Researcher: The surface our nanobody covers takes in a strand, a helix and nearby loops of 7,8-dihydroneopterin aldolase from Alphaproteobacteria.

The target sequence is: MKQKIFIENFKTFASIGVYEHEKKDKQEIIINLEIILKKNKNLILDKLNNVSDYGQFRKIILNVIDFTHYNLLETLCDEIVKKIIKIDSVKKVKIKITKPKAFKDCEVSVQFSNN

The starting binder is: EVQLVESGGGLVQAGGSLRLSCVASGITIDSGPMAWYRQPPGNERDWVATISKRSTAYADSVKGRFTVSRDNAKNTLYLQMNSLEPEDTATYYCWDEYNAIWGQGTLVTVSS

This is the structural model for those sequences.
């Protein structure tokens, strides 16, 4: 049986974009993450497993965002997916990152997944 | 037990200054992203400022007036608020983004 974990509408701020004002200031981004876990028969404790699973993904995202300035949303997506897929319990990762203020009249999103 | 405790709020006249403190216990706040939020009366919590390992960021409404900083030796986050306006009246909350922990809040009232 496959277990899915979702992190939805995670608002944070990132240094991202090619323009000079984007290199000076962080901008709001919205992150949606879907993770499919590998089957695991050796459950340890129900309390500890739940907190550890989604908390660690959220922390990975924050660490990747803080690591450097990114010129492209695609690069940020790729770096997050690379880190998360290295976790032994993770089978698949899908991430969508949105710049909600990219334009006055629309938002811009990039979506990545590993296969 | 993990706690964030804010202090330094109070009543101040417009144009004045306050410095808010957020003391962490049970965790260290030396490298993870920390933030200040505020909740005006009858409204939702609004982001004010973030400090991370690399940088700081501020809401447009407070740029040039507020400064966020961190003292690792005291495990304390600060918000220096200058040129206060009545619109800055709110309960101010410390947010440890990395650990997802809120403080209890400290009230700031700015009179005209």
């Amino acid at each position: 049986m496959k277990q899915k974990i979702f992190i939805e509408n995670f608002k944070t701020f990132a240094s991202i974009g090619v323009y000079e004002h984007e290199k000076k200031d962080k901008q709001e981004i919205i992150i949606n993450l879907e993770i499919i876990l590998k089957k695991n028969k050796n459950l340890i404790l129900d309390k500890l497993n739940n907190v550890s699973d989604y908390g660690q993904f959220r922390k990975i995202i924050l660490n990747v965002i803080d690591f450097t300035h990114y010129n492209l949303l695609e690069t940020l997506c790729d770096e997050i997916v690379k880190k998360i897929i290295k976790i032994d319990s993770v089978k698949k990762v899908k991430i969508k990152i949105t710049k909600p203020k990219a334009f006055k009249d629309c938002e811009v999103s990039v979506q990545f997944s590993n296969n | 037990e993990v706690q964030l405790v804010e202090s330094g709020g109070g009543l101040v006249q417009a144009g004045g200054s306050l410095r808010l403190s957020c003391v962490a216990s049970g965790i260290t706040i030396d490298s993870g992203p920390m933030a200040w939020y505020r909740q005006p009366p009858g409204n939702e919590r609004d982001w004010v400022a973030t400090i991370s390992k690399r940088s700081t960021a501020y809401a447009d409404s407070v740029k040039g007036r507020f400064t966020v900083s961190r003292d690792n030796a005291k495990n304390t986050l600060y918000l220096q608020m200058n040129s206060l306006e009545p619109e800055d009246t709110a309960t101010y909350y410390c947010w440890d983004e990395y650990n997802a922990i809120w403080g209890q809040g400290t009230l700031v009232t700015v009179s005209s």

Modeller: The strand carries target Thr12 and Phe13, the helix includes Arg58, Leu62 and Asp66, and the loops supply Lys26 and Thr68. Numbering is sequential along each chain, without an antibody scheme. Every structure and binding outcome here is computed, not measured. Each step substitutes binder residues in the template, the best design so far.

Researcher: Binder Thr56, in CDR2, has no steady target contact. Is Thr56→Lys predicted to weaken the interaction?

Modeller: No, the predicted interaction is essentially unaffected, and the template stays. Lysine finds no steady partner either, although binder Ser55 now rests against target Lys26.

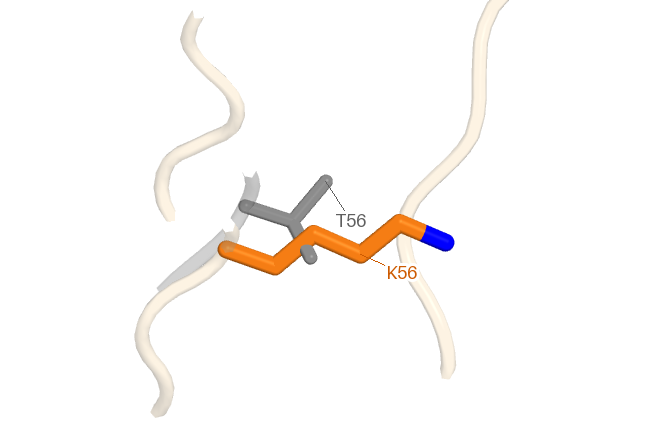
Thr56→Lys, with the old side chain gray and the new one orange; target residues, blue in the close-ups, are too distant to be drawn here. Only one of the repeated predictions is pictured each time, with dashes for its possible hydrogen bonds; the text goes by what most predictions agree on, which may be fewer bonds.

Researcher: In CDR3, Glu97 hydrogen-bonds to target Thr12, bonds through its backbone to Arg58 and lies against Leu62. Is the Glu97→Lys version modelled as a better binder?

Modeller: No, as a poorer one, with no reliable placement on the target. A positive charge near target Arg58 may be unwelcome.

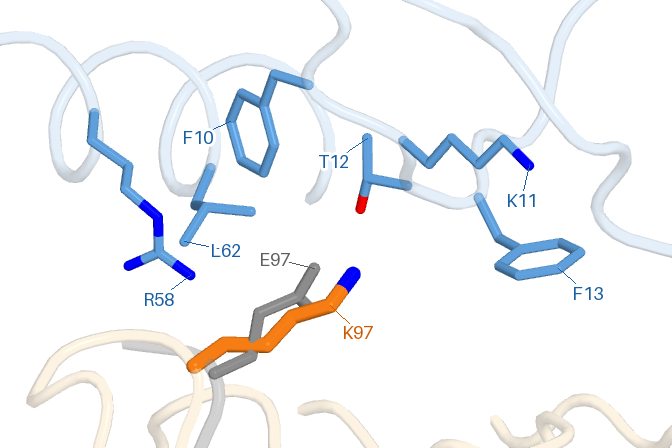
Glu97→Lys laid onto the earlier pose, with target Thr12, Arg58 and Leu62.

Researcher: In CDR2, Ser52 hydrogen-bonds to target Lys26 and Arg54 leans on Thr68. What do Ser52→Trp and Arg54→His together do to predicted affinity?

Modeller: They lower it, and the binder's position becomes uncertain. Tryptophan may crowd the serine's place, but the two effects cannot be separated.

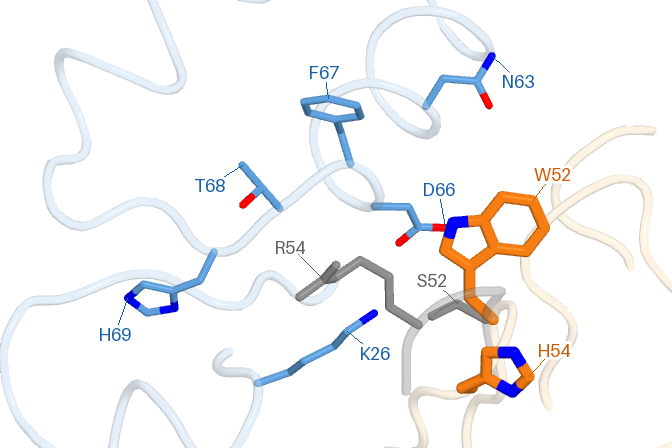
Ser52→Trp and Arg54→His laid onto the earlier pose, with target Lys26, Asp66 and Thr68.

Researcher: The template still has Glu97 against target Thr12, Arg58 and Leu62. Would Glu97→Gln be a gain or a loss for predicted binding?

Modeller: A gain, and it enters the template. Glutamine keeps those contacts, touches target Phe10 and hydrogen-bonds to the backbone of Lys11. Its amide can donate a hydrogen bond where a carboxylate cannot, which probably helps. Binder Pro33 also settles on target Leu62, and binder Thr50 and Ala57 on Phe13, though binder Tyr98 loses its backbone bond to Arg58.

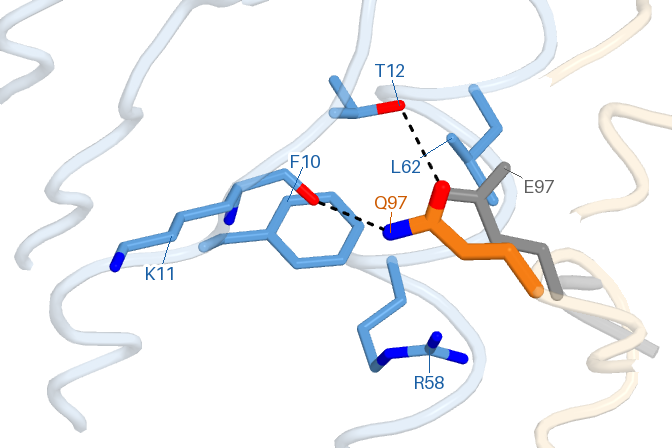
Glu97→Gln with target Phe10, Lys11, Thr12, Arg58 and Leu62.

Researcher: In CDR2, Lys53 only grazes target Asp66, and Ser55 brushes Lys24 and Lys26. Would Lys53→Arg with Ser55→Gly be worth keeping?

Modeller: Yes, predicted binding improves, and both join the template. Arg53 rests against target Asp66, forming a salt bridge and a hydrogen bond from its own backbone, while binder Arg54 also meets Asp66. Gly55 merely skims target Lys26. The charge pairing is a plausible cause, but neither substitution can claim the credit alone.

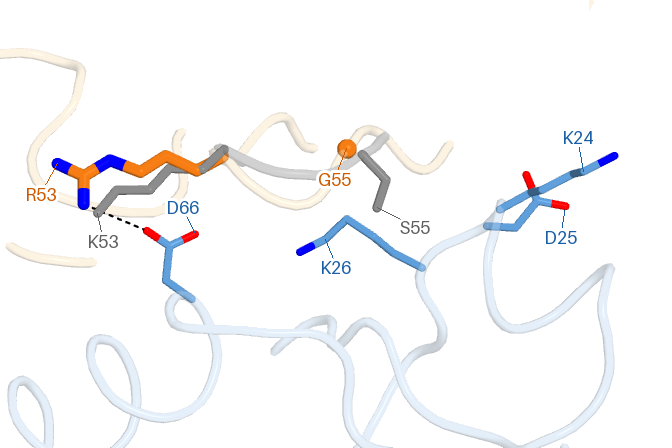
Lys53→Arg and Ser55→Gly with target Lys24, Lys26 and Asp66.

Researcher: Does Arg53→Gln, replacing that salt-bridge partner of target Asp66, weaken the modelled interaction?

Modeller: Yes, it does. Glutamine hardly reaches Asp66, and both the bridge and the backbone bond disappear. This suggests that arginine's reach and charge matter.

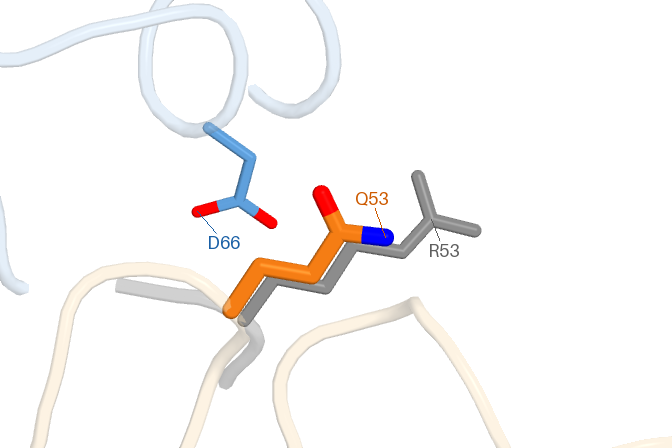
Arg53→Gln with target Asp66.

Researcher: Ala100, in CDR3, has only marginal contact with target Arg58. Is the Ala100→Glu version predicted to bind better than the template?

Modeller: No, they are predicted to be on par, so alanine stays. Glutamate does form a salt bridge with Arg58, but the pairing may only repay the cost of shedding water.

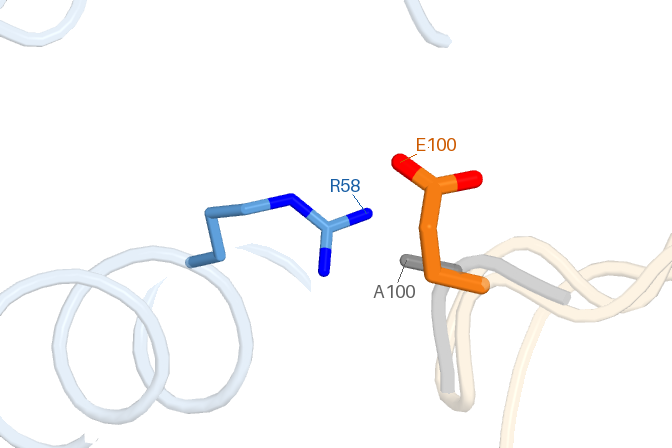
Ala100→Glu with target Arg58.

Researcher: Binder Arg54 now lies against target Asp66, Phe67 and Thr68, and hydrogen-bonds to the Asp66 backbone. What does Arg54→Lys do to expected affinity?

Modeller: It lowers it. Lysine still touches Asp66 and Thr68 but loses Phe67 and the hydrogen bond. Charge alone seems insufficient, so arginine's broad guanidinium group may be what fits.

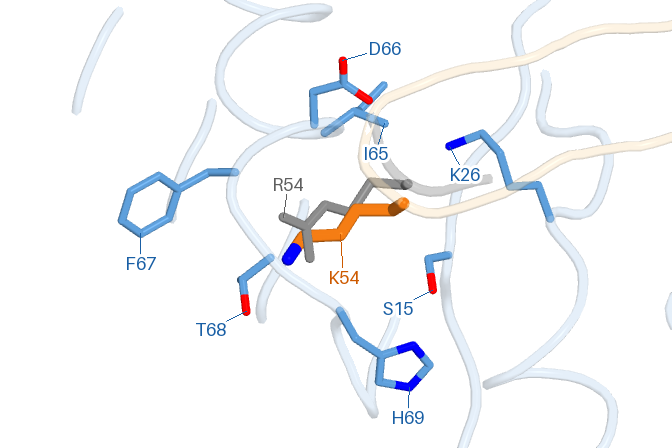
Arg54→Lys with target Asp66, Phe67 and Thr68.

Researcher: Thr50, in CDR2, sits against target Phe13. Is Thr50→His a predicted gain or loss?

Modeller: A gain, and the template takes it. Histidine keeps the Phe13 contact and hydrogen-bonds to target Lys26, so its compact polar ring seems to suit both neighbours. The binder's Gly55 backbone also bonds to Lys26, and binder Tyr98 gains contact and a hydrogen bond with target Asn63, while binder Arg53 loses some packing on Asp66.

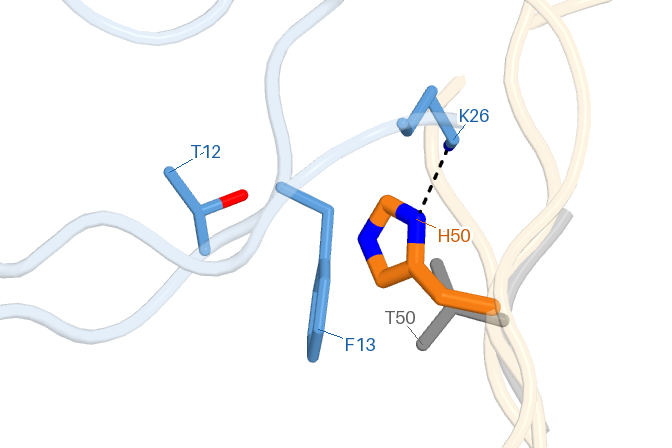
Thr50→His with target Thr12, Phe13 and Lys26.

Researcher: With His50 spanning target Phe13 and Lys26, would His50→Tyr be worth adopting?

Modeller: No, predicted binding declines. Tyrosine touches both and hydrogen-bonds to target Thr12, but makes no such bond to Lys26. The binder also loses the bonds from Gly55 to Lys26 and Tyr98 to Asn63, and Arg54's contact with target Ser15. The longer side chain may shift the fit.

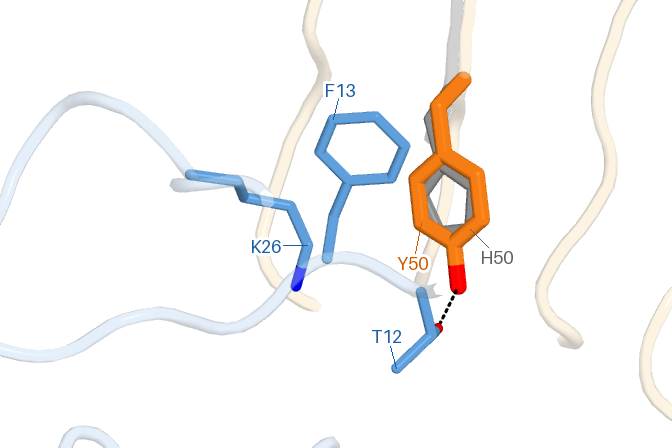
His50→Tyr with target Thr12, Phe13 and Lys26.

Researcher: Binder Arg54 touches target Ser15, Asp66 and Thr68 and bonds to the Asp66 backbone. Tyr98, in CDR3, covers target Lys59, Leu62 and Asn63, hydrogen-bonding to the last. Are Arg54→Tyr and Tyr98→Phe together expected to weaken the interaction?

Modeller: Yes, the predicted weakening is large. Tyr54 touches target Asp66, Phe67 and Thr68 but bonds to the Phe67 backbone instead. Phe98 keeps its packing and gains a backbone bond to target Arg58, but loses the bond to Asn63. Binder Arg53 also loses its bridge and backbone bond to Asp66. Either substitution could be responsible.

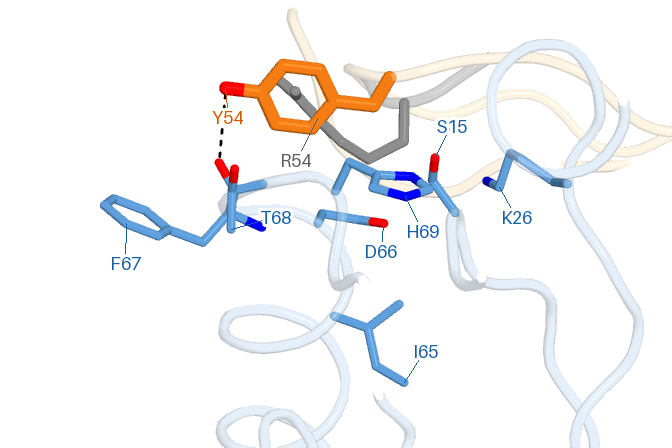
Arg54→Tyr with target Ser15, Asp66, Phe67 and Thr68.

Researcher: Binder Arg53 holds target Asp66 by that bridge and bond, while Trp95, in CDR3, just brushes target Arg58. Do Arg53→Leu and Trp95→Leu make a better binder in the predictions?

Modeller: No, a poorer one. Leu53 scarcely meets Asp66, and Leu95 has no lasting target contact. Losing the charge pair fits the glutamine result, though removing the tryptophan may contribute.

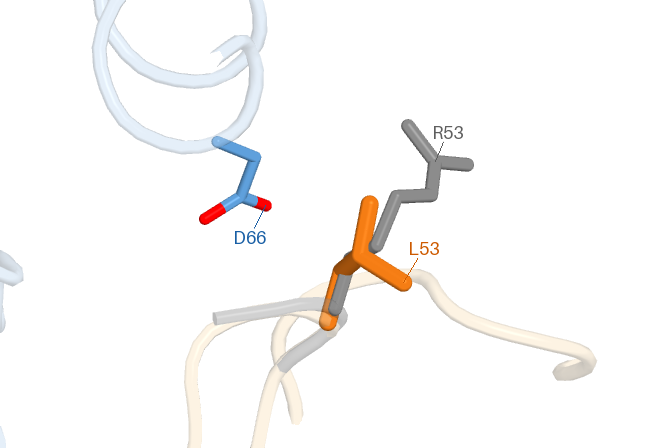
Arg53→Leu with target Asp66.

Researcher: Ala57, in CDR2, nestles against target Phe13 and Lys26. What does Ala57→Asp do to computed affinity?

Modeller: It lowers it sharply. Aspartate keeps Phe13 but loses Lys26, despite their opposite charges. Binder Arg54 now touches Lys26, and binder Arg53 loses its bridge to Asp66. A carboxylate probably sits badly against the aromatic ring.

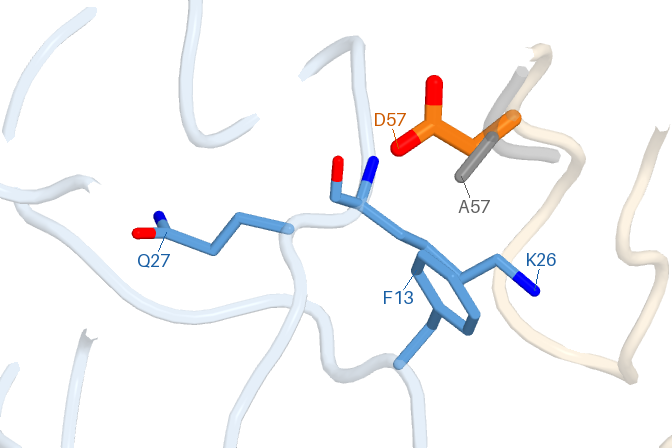
Ala57→Asp with target Phe13, Lys26 and Gln27.

Researcher: In CDR2, Ile51 grazes target Lys26 and Gly55 bonds to it through the backbone. Would Ile51→Leu with Gly55→Trp be a gain or a loss?

Modeller: A large predicted loss. Leu51 has no steady contact, while Trp55 spreads over target Phe13, Ala14 and Lys26. Binder residues 50, 52 and 55 all lose their hydrogen bonds to Lys26, and binder Arg54 leaves Ser15 and gains a bond to the Phe67 backbone. Tryptophan's bulk may disturb the loop, though its effect is not isolated.

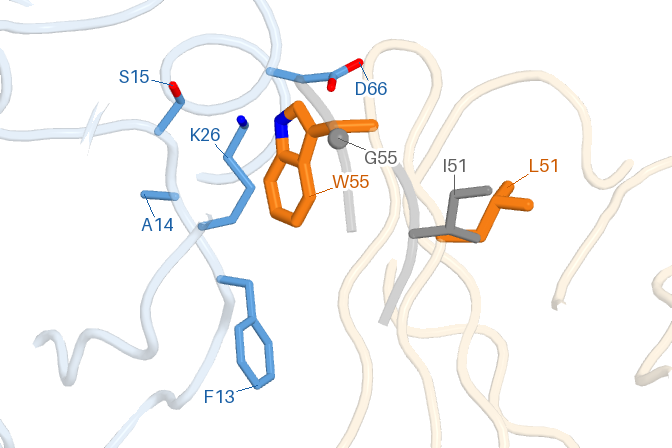
Ile51→Leu and Gly55→Trp with target Phe13, Ala14 and Lys26.

Researcher: Would Gly55→Tyr alone, at that same backbone link to target Lys26, be worth keeping?

Modeller: No, predicted binding declines steeply. Tyrosine touches target Ser15, Lys24 and Lys26 and hydrogen-bonds to Ser15, but the backbone link goes, and binder Arg54 loses its packing on Ser15 and Disruption of neighbouring contacts, including its packing on Asp66, suggests that a large ring here displaces more useful interactions.

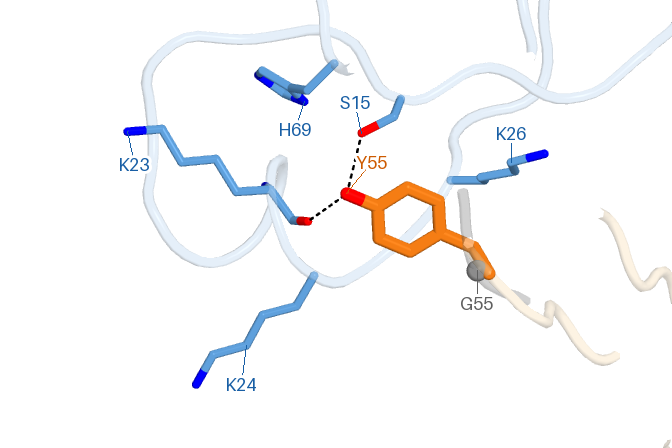
Gly55→Tyr with target Ser15, Lys24 and Lys26.

Researcher: Pro33, in CDR1, rests on target Leu62, and binder Arg54 lies across target Ser15, Asp66 and Thr68. Do Pro33→Ile and Arg54→Thr weaken the predicted interaction?

Modeller: Yes, greatly, and no dependable binding arrangement emerges. Threonine lacks arginine's reach and isoleucine lacks proline's rigidity, so either might matter.

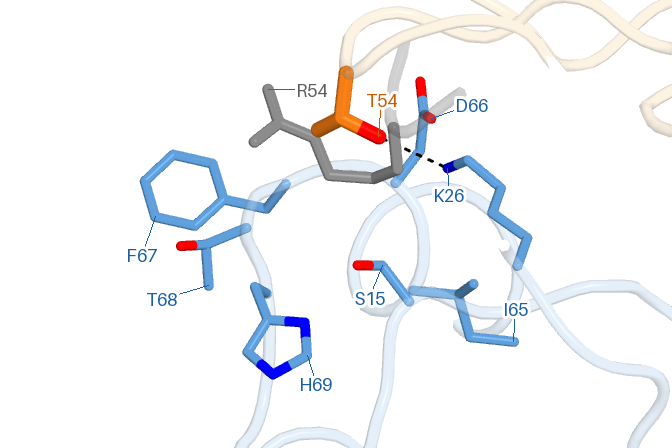
Arg54→Thr with target Ser15, Asp66 and Thr68.

Researcher: Binder His50 touches target Phe13 and hydrogen-bonds to Lys26. Is the His50→Ser version expected to be the better binder?

Modeller: No, it is predicted to be much poorer. Serine still touches Phe13 but makes no bond to Lys26. Binder Gly55 loses its bond there too, and binder Tyr98 leaves Asn63, although binder Arg53 regains packing on Asp66. Like threonine, serine is probably too short to serve both neighbours.

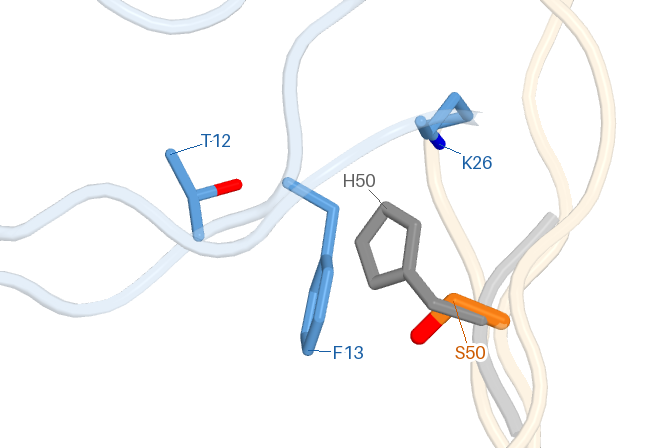
His50→Ser with target Thr12, Phe13 and Lys26.

Researcher: Ser31, in CDR1, skims target Asp66, while binder Arg54 bonds to the Asp66 backbone and touches Ser15 and Thr68. What do Ser31→Thr and Arg54→His do to predicted affinity?

Modeller: They lower it greatly. Thr31 stays marginal, and His54 keeps the arginine's contacts and adds a bond to the target's Thr68 backbone. Binder Arg53 now bonds to the backbone of Asp66 instead of through its own. These contacts do not explain so large a drop.

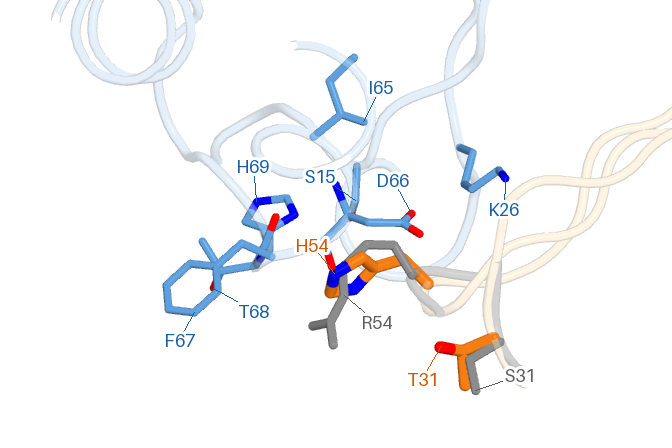
Ser31→Thr and Arg54→His with target Ser15, Asp66 and Thr68.

Researcher: Binder Gln97 hydrogen-bonds to target Thr12 and the Lys11 backbone, bonds through its own backbone to Arg58, and touches Leu62. Is Gln97→Tyr a predicted gain or loss?

Modeller: A large loss. Tyrosine lies against Thr12 and Leu62 and keeps the Arg58 bond, but forfeits the hydrogen bonds to the strand. Binder Arg53 loses its bridge and backbone bond to Asp66, and binder Arg54 leaves Ser15. The ring probably cannot reproduce the amide's fit.

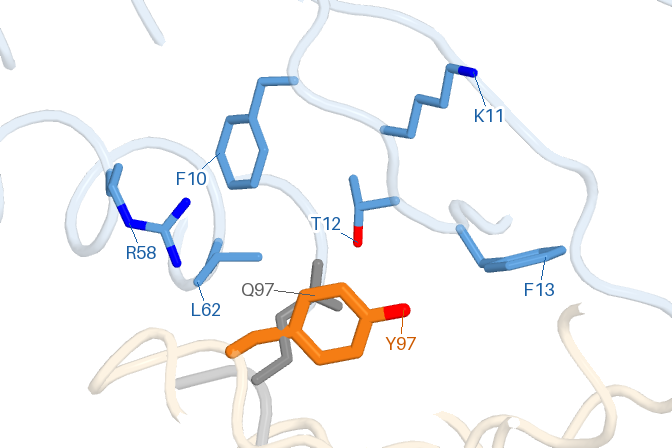
Gln97→Tyr with target Lys11, Thr12, Arg58 and Leu62.

Researcher: Which design comes out best overall?

Modeller: The template carrying Thr50→His, Lys53→Arg, Ser55→Gly and Glu97→Gln. It is predicted to bind far better than the starting design, with a confidently modelled interface.

Its sequence is: EVQLVESGGGLVQAGGSLRLSCVASGITIDSGPMAWYRQPPGNERDWVAHISRRGTAYADSVKGRFTVSRDNAKNTLYLQMNSLEPEDTATYYCWDQYNAIWGQGTLVTVSS

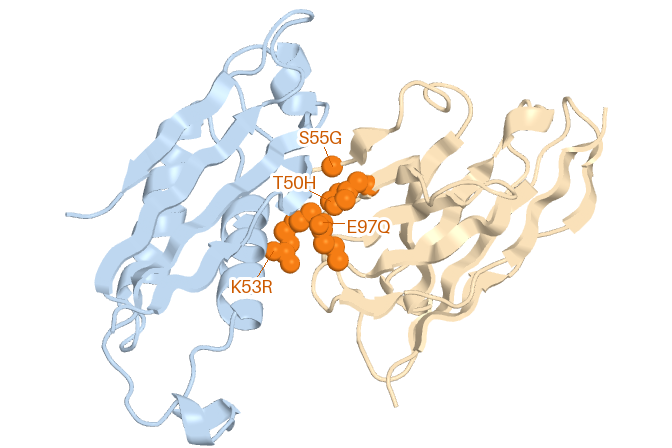
The whole final complex, target pale blue and binder pale orange, with side chains that differ from the start as orange spheres.

Researcher: What does this target want from a binder?

Modeller: The predictions favor a neutral amide at binder position 97, hydrogen-bonding to the target strand at Lys11 and Thr12. At 50 they favor histidine, which reaches both target Phe13 and Lys26. Around target Asp66 they favor arginines, at 53 for the salt bridge and at 54 for packing and a bond to the target backbone.

The preferred design keeps small residues around target Lys26, namely binder Ser52, Gly55 and Ala57. Framework Trp47 covers target Phe13, while binder Pro33 and Tyr98 meet the helix, though none of these three is varied alone.

The predictions argue against lysine or tyrosine at 97, serine or tyrosine at 50, neutral replacements at 53, even lysine at 54, large rings at 55 and aspartate at 57. Added charge at 56 or 100 brings no meaningful predicted benefit. Above all, they favor preserving the polar contacts with the target's strand, Lys26 and Asp66 over adding bulk that disturbs them.